Editing a nanobody against ribosomal protein bL9

The target is large ribosomal subunit protein bL9: MEVILLEDFEGLGASGEIVRVKPGYARNYLFPRGIALRSSKKNRAVAEERKRNKELKSKRLNKANESLANKINKIELTFEAQVGDEEKMFGAITSKDIHSALEEKGIALDKNSILLDESIKALGIYHIPIKLDSELKAELKIYVIKT

The starting nanobody, numbered sequentially along its chain, is: QVQLVESGGGLVQAGGSLRLSCAASGRTSSLYAIGWFRQAPGKEREIVGAINWDDGSTYYADSVRGRVTISRDYAQNTVYLQMNSLKPEDTAVYYCAALRRYRSRRPSNERRYAYWGQGTQVTVSS

Co-folded model of the target and the binder:
Amino acid sequence: MEVILLEDFEGLGASGEIVRVKPGYARNYLFPRGIALRSSKKNRAVAEERKRNKELKSKRLNKANESLANKINKIELTFEAQVGDEEKMFGAITSKDIHSALEEKGIALDKNSILLDESIKALGIYHIPIKLDSELKAELKIYVIKT
Amino acid sequence: QVQLVESGGGLVQAGGSLRLSCAASGRTSSLYAIGWFRQAPGKEREIVGAINWDDGSTYYADSVRGRVTISRDYAQNTVYLQMNSLKPEDTAVYYCAALRRYRSRRPSNERRYAYWGQGTQVTVSS
Repeated sequence: MEVILLEDFEGLGASGEIVRVKPGYARNYLFPRGIALRSSKKNRAVAEERKRNKELKSKRLNKANESLANKINKIELTFEAQVGDEEKMFGAITSKDIHSALEEKGIALDKNSILLDESIKALGIYHIPIKLDSELKAELKIYVIKT
Repeated sequence: QVQLVESGGGLVQAGGSLRLSCAASGRTSSLYAIGWFRQAPGKEREIVGAINWDDGSTYYADSVRGRVTISRDYAQNTVYLQMNSLKPEDTAVYYCAALRRYRSRRPSNERRYAYWGQGTQVTVSS
């Protein structure tokens, strides 16, 4: 008996998937609990549309994150810093500073996206990872120069 | 939103030492730096030095380098200006001022300091 899953169900499959099960299991467990529907032409059309919509949403999110990563990879930020004795910086460049500079360039990020282990306390060139997804990072190039 | 009160001024002999205090109260979490400024009679106000509110890094003007130290007591939200080897030309009214976060990264940029104390007189006799 073919049934359409309405939710992810361990051992059978994912939401929207059509799986073959014993008729007694479907009638006595899956249908009464709202876990699955009979595989009819109407129910298959509904399940296929839900699957298509889920795939489209995931694809849009992935594409948006990739587009954002490409923008960030091309951005170069410059921070001017006051230096004192022995070229020590006054203050530091923090993740809040970087976040604000990116906002000025039209880049909106979650506060935890900027992976800065320590505030930047020296002049130089820095490559800061920006987390956009569990598996997607961009690289932000930062110059810290003397005023 | 931030109030600053200087104290510790007075009369001191040349070669002597003096410590000024700047007590900060109010929304001190918005601060980037506390600066010390001075104005001698007939002169423009000038920076003496500054301390970064977050990491305690310091900046000193060339005219006082090696003779002053700025420090902070985190428990009392108080900034100190320790002045040593004082000279008659150090005679001035000394002010502390607060620079808010994201206004400027230059502690010497007087125009960007939003909050100012009343000032304390330091007189160095020869």

All structures and outcomes here are computed from a structural model, so they are plausible predictions that no measurement has verified.

The first design changes the binder's Tyr32 to Phe in CDR1 and Arg101 to Ile in CDR3. Tyr32 rests against target Phe90, while Arg101 has no consistent partner. The result is expected to be a weaker binder, so the starting nanobody remains the incumbent. No reliable bound arrangement emerges, and the loss cannot be assigned to either edit.

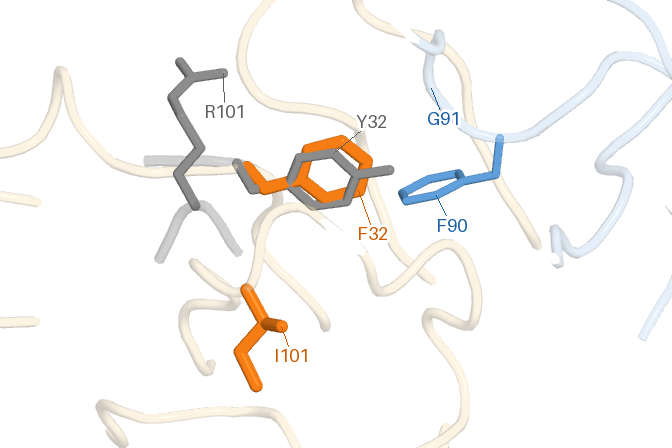
Tyr32 to Phe and Arg101 to Ile, with old side chains in gray, new ones in orange, and target Phe90 and Gly91 in blue. Only one of the repeated predictions is pictured each time, with dashes for its possible hydrogen bonds; a bond that most other predictions lack is treated as absent in the text.

Next come three adjacent CDR3 edits: Tyr102 to Gly, Arg103 to Leu and Ser104 to Asn. Tyr102 only grazes target Lys96, Asp97 and Ser100, and the other two make no lasting contact. The calculation favors this design, and it becomes the incumbent. Leu103 lies against target Phe79 and forms a main-chain hydrogen bond with Glu80, while Gly102 and Asn104 brush the same strand. Elsewhere, binder Tyr32 gains a hydrogen bond to the backbone of target Phe90, and binder Arg101 settles against target Lys96 despite their like charges. Pairing with the strand plausibly anchors the loop, though the three edits share the credit.

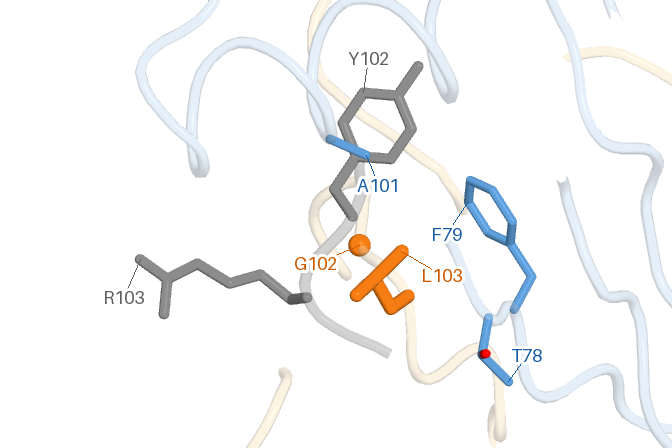
Arg103 to Leu and Tyr102 to Gly with target Thr78, Phe79 and Ala101, the old binder superposed on the new pose.

On this background, Ala33 to Ser is combined with Thr58 to Met and Tyr59 to Glu in CDR2. Ala33 and Tyr59 both meet target Phe90, Thr58 skims it, and Tyr59 also contacts target Gln82. The modelled interface deteriorates sharply, leaving no dependable pose. Surrounding a phenyl ring with more polar groups, one of them charged, is a likely cause.

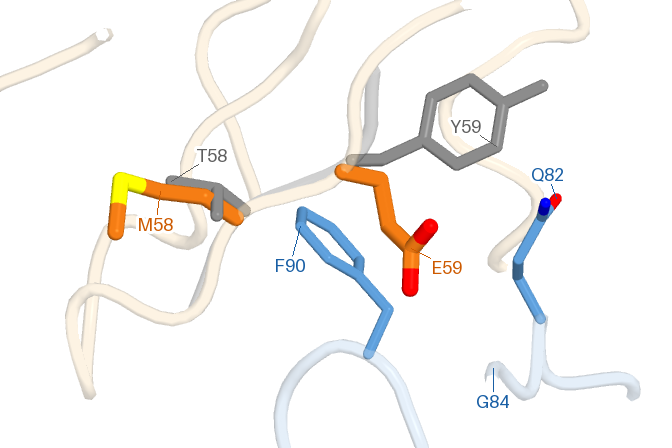
Tyr59 to Glu and Thr58 to Met with target Gln82, Gly84 and Phe90.

Another design pairs Asn52 to Arg with Arg101 to His. Asn52, in CDR2, sits against target Phe90 and Gly91, and Arg101 now lies along target Lys96 while forming a salt bridge with Asp97. The pair is expected to reduce affinity greatly. The nanobody cannot be placed with confidence, perhaps because a long, charged arginine fits poorly where a compact asparagine meets the target loop.

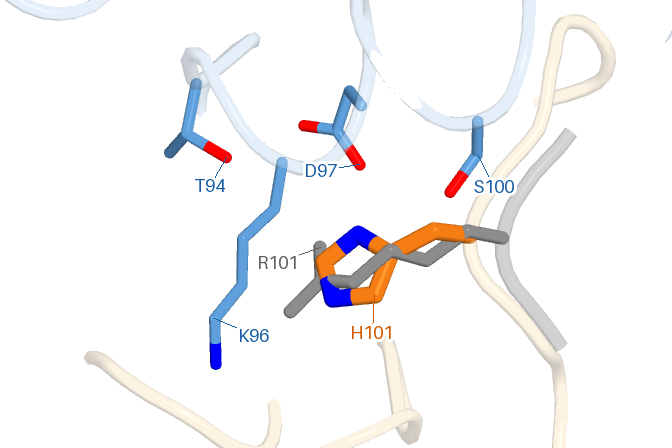
Arg101 to His with target Thr94, Lys96, Asp97 and Ser100.

Tyr32 to Arg, Ser57 to Pro and Pro107 to Tyr alter all three CDRs. Tyr32 and Ser57 hydrogen-bond to the target backbone at Phe90 and Gly91 respectively, and Pro107 contacts target Gln82 and Phe90. This design is strongly disfavored by the calculation and has no settled binding mode. Each edit is suspect: arginine brings charge beside target Phe90, proline lacks serine's hydroxyl, and tyrosine needs more room than proline.

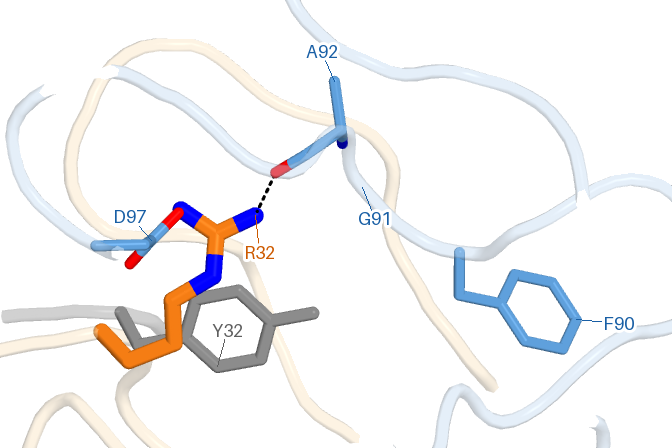
Tyr32 to Arg with target Phe90, Gly91, Ala92 and Asp97.

The next edits are Tyr59 to Asn, Arg101 to Met and Gly102 to Leu. On the target, Tyr59 covers Gln82 and Phe90, Arg101 meets Lys96 and Asp97, and Gly102 just reaches Phe79. Together they are expected to hurt badly, and no convincing complex forms. Losing the ring at 59 may cost packing, and the loop may need glycine's flexibility at 102.

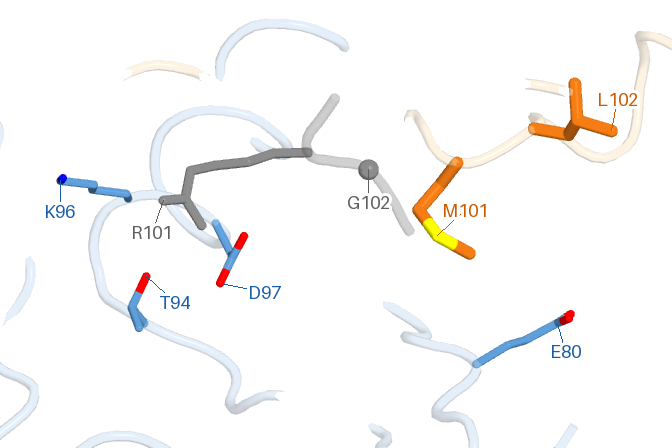
Arg101 to Met and Gly102 to Leu, superposed on the incumbent's pose, with target Glu80, Lys96 and Asp97.

Ser29 to Asp, in CDR1, is tried with Leu103 to Thr. Ser29 lightly touches target Lys96, and Leu103 holds the target strand at Phe79 and Glu80. Predicted affinity is essentially unchanged, and the incumbent stays. Asp29 finds no steady partner, but Thr103 keeps both strand contacts and adds target Thr78. Binder Asp55 trades packing against target Gly91 for a hydrogen bond to the backbone of Ala92. Threonine suits extended backbones, which may explain why it is tolerated.

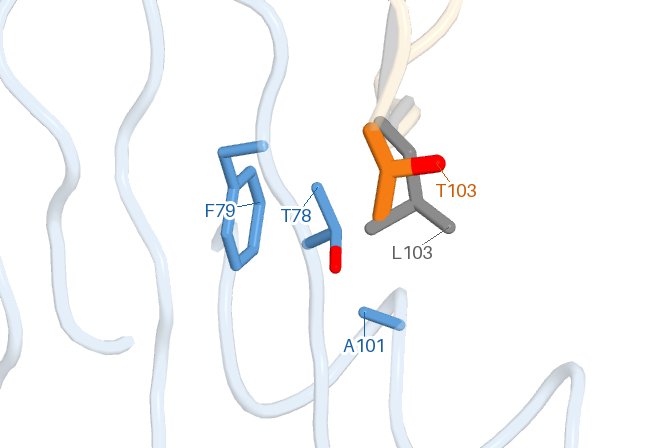
Leu103 to Thr with target Thr78, Phe79 and Ala101.

Arg101 to Leu and Leu103 to Tyr then replace the residues facing the target helix at Lys96 and Asp97 and its strand at Phe79 and Glu80. This is expected to be a much weaker binder, with no trustworthy pose. Tyrosine may be too bulky beside the strand, although the leucine could also contribute.

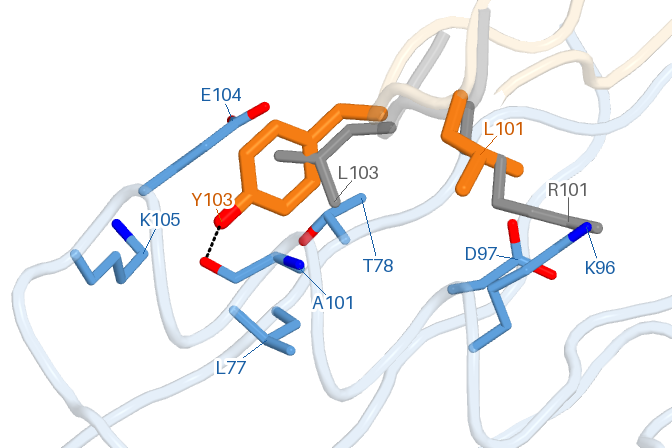
Leu103 to Tyr and Arg101 to Leu with target Thr78, Lys96, Asp97 and Ala101.

In CDR2, Ala50 to Phe accompanies Ser57 to Asn. Ala50 touches target Phe90, and Ser57 bonds to the backbone of target Gly91. The modelled interface deteriorates. Phe50 still meets Phe90, but Asn57 merely grazes that ring and does not reproduce serine's bond. Binder Ala33 loses target Phe90, and binder Asn52 and Asp55 lose Gly91. New hydrogen bonds from binder Ser108 to target Gln82 do not compensate. The larger side chains probably push the target loop out of its seat.

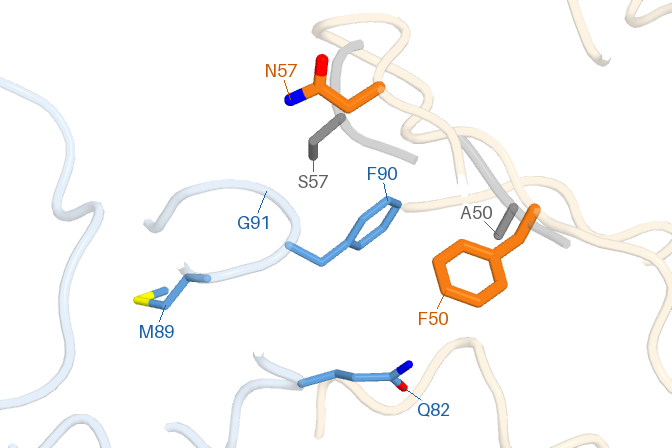
Ser57 to Asn and Ala50 to Phe with target Gln82, Met89, Phe90 and Gly91.

Leu103 to Met comes with Pro107 to Glu. The leucine engages target Phe79 and Glu80, and the proline leans on target Gln82 and Phe90. The calculation heavily disfavors the pair and yields no reliable placement. A carboxylate against Phe90 seems the likelier problem, since burying a charge is costly, but methionine is not tested separately.

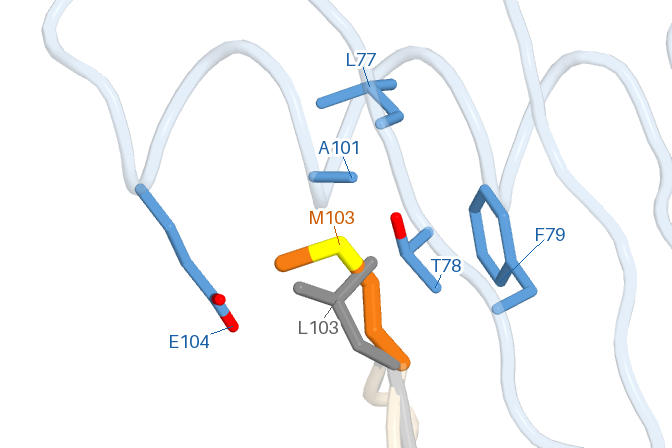
Leu103 to Met with target Thr78, Phe79 and Ala101.

Gly102 to Phe and Leu103 to Ser change two neighbors of target Phe79, which the glycine skims and the leucine packs against. A large drop in affinity is expected, and the binding mode becomes uncertain. As with leucine earlier, a large residue at 102 may distort the loop, while serine offers the strand little nonpolar surface.

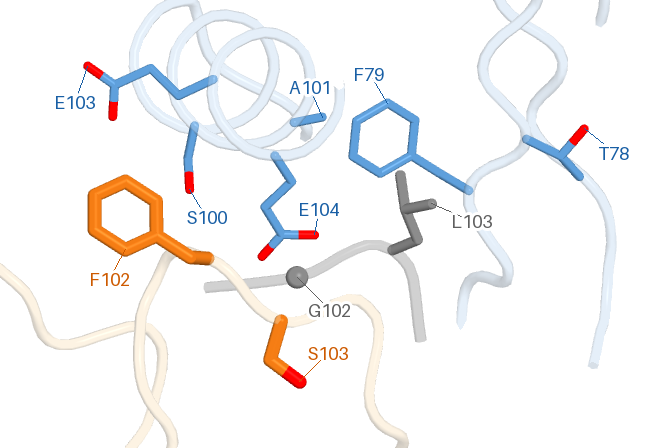
Leu103 to Ser and Gly102 to Phe, superposed on the incumbent's pose, with target Thr78, Phe79, Ser100 and Ala101.

The next design combines Arg101 to Ile with Pro107 to Val. Arg101 pairs with target Asp97 but lies close to the positive Lys96, and Pro107 contacts target Gln82 and Phe90. This is expected to be a much stronger binder and becomes the incumbent. Ile101 rests on target Lys96 and Ser100. Val107 preserves proline's packing and adds a backbone hydrogen bond to Gln82, and binder Ser29 gains one to Lys96. Valine has the backbone NH that proline lacks, and isoleucine removes a charge repulsion, so both may help. The same isoleucine appeared in the disfavored first design, which suggests that its surroundings or companion edit matter.

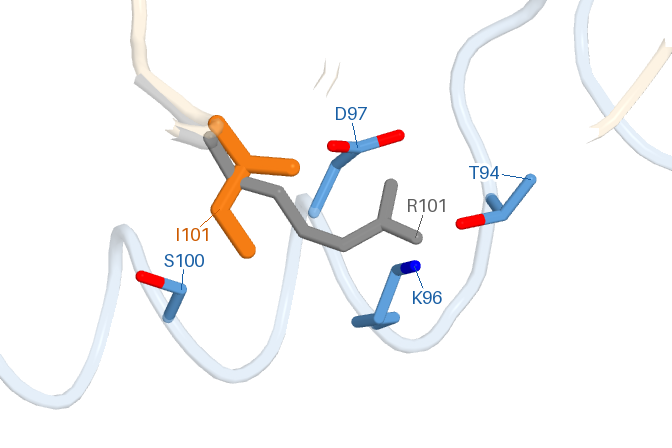
Arg101 to Ile with target Thr94, Lys96, Asp97 and Ser100.

From there, CDR3 receives Asn104 to Asp and Arg106 to Ile. Asn104 brushes target Glu80 and Thr147, and Arg106 lies against Thr147. The edits are expected to hurt severely, and no well-defined complex remains. Both make the loop more negative, which could be unwelcome near Glu80 and the target's C-terminus.

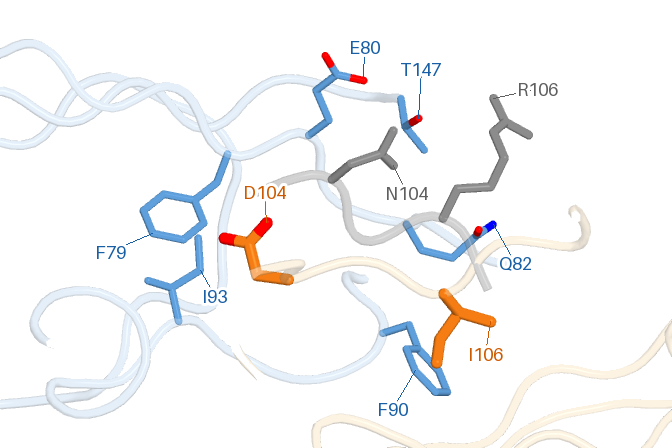
Asn104 to Asp and Arg106 to Ile, superposed on the incumbent's pose, with target Glu80, Gln82 and Thr147.

Leu31 to Glu, Ser57 to Phe and Val107 to Thr follow. Leu31, in CDR1, scarcely reaches target Lys96, Ser57 bonds to target Gly91, and Val107 engages target Gln82 and Phe90. The modelled interface deteriorates greatly, with no credible pose. Phenylalanine cannot supply serine's side-chain hydrogen bond, and threonine puts a hydroxyl into a largely nonpolar contact, either of which might be responsible.

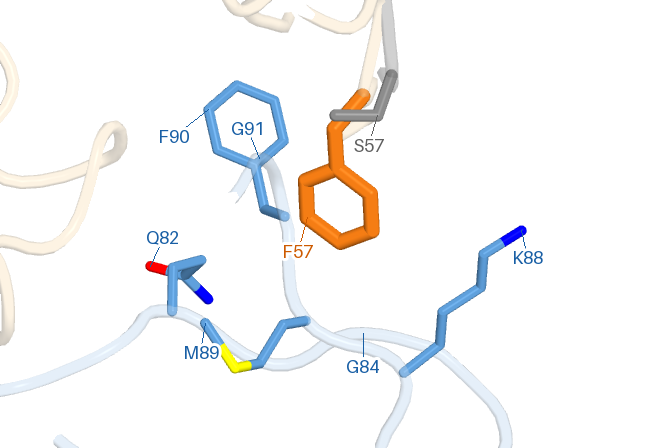
Ser57 to Phe, superposed on the incumbent's pose, with target Met89, Phe90 and Gly91.

Ser29 to Gln and Asp55 to Glu lengthen two side chains. Ser29 has a backbone hydrogen bond to target Lys96, and Asp55, in CDR2, touches target Gly91. The design is strongly disfavored by the calculation. Yet both contacts persist, Glu55 adds a hydrogen bond to the Gly91 backbone, and the only loss is binder Ala50's packing against target Phe90. The contacts do not explain so large a decline.

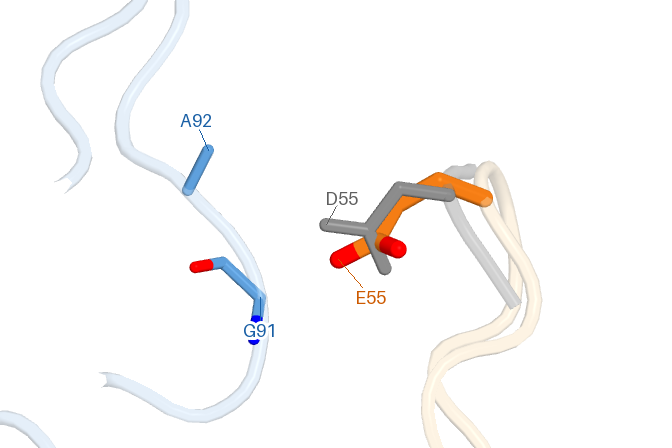
Asp55 to Glu with target Gly91 and Ala92.

Tyr32 to Phe returns, now with Leu99 to Met in CDR3. Tyr32 packs against target Phe90 and bonds to its backbone, whereas Leu99 has no stable target contact. The pair is expected to enhance affinity and is carried forward. Phe32 keeps the packing without the hydrogen bond, and Met99 still has no target partner. The hydroxyl appears dispensable here, but the contacts do not account for the gain, and neither edit is isolated.

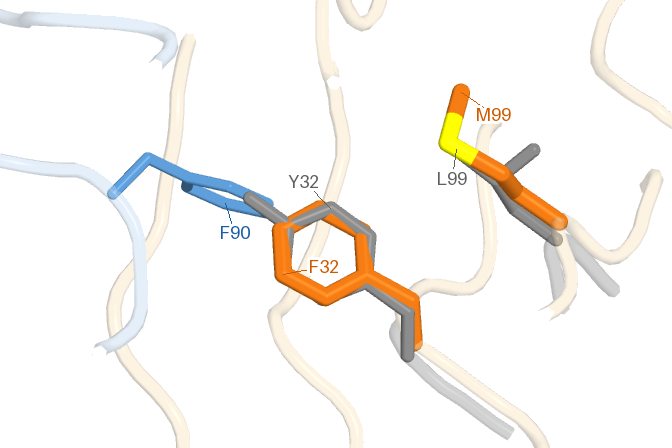
Tyr32 to Phe and Leu99 to Met with target Phe90.

This design is the best overall and is expected to be a much stronger binder than the start. It carries Tyr32 to Phe, Leu99 to Met, Arg101 to Ile, Tyr102 to Gly, Arg103 to Leu, Ser104 to Asn and Pro107 to Val.

Its sequence is: QVQLVESGGGLVQAGGSLRLSCAASGRTSSLFAIGWFRQAPGKEREIVGAINWDDGSTYYADSVRGRVTISRDYAQNTVYLQMNSLKPEDTAVYYCAAMRIGLNRRVSNERRYAYWGQGTQVTVSS

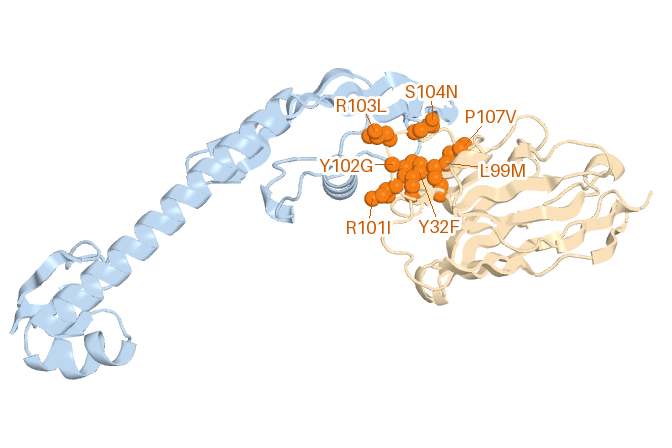
The whole final complex, with the target in pale blue, the binder in pale orange, and side chains that differ from the start as orange spheres.

The predictions favor a binder that surrounds target Phe90 with aromatic rings at 32 and 59, small alanines at 33 and 50, and valine at 107, while compact Asn52 and Ser57 hold target Gly91. They also favor a CDR3 that follows the target strand, with backbone hydrogen bonds from 103 and 105 to Glu80 and from 107 to Gln82. That arrangement goes with glycine at 102, leucine or threonine at 103, and isoleucine at 101 against the target helix. Around this core, binder Asp54, Arg65 and Arg105 form modelled salt bridges with target Lys96, Asp85 and Asp97 respectively, though none is tested by an edit, and binder Arg106 holds target Thr147.

The calculation disfavors designs that put new charge beside target Phe90, enlarge binder positions 50, 52, 57 or 102, or make 104 and 106 more negative. Because the edits always come in groups, these preferences for individual positions remain inferences.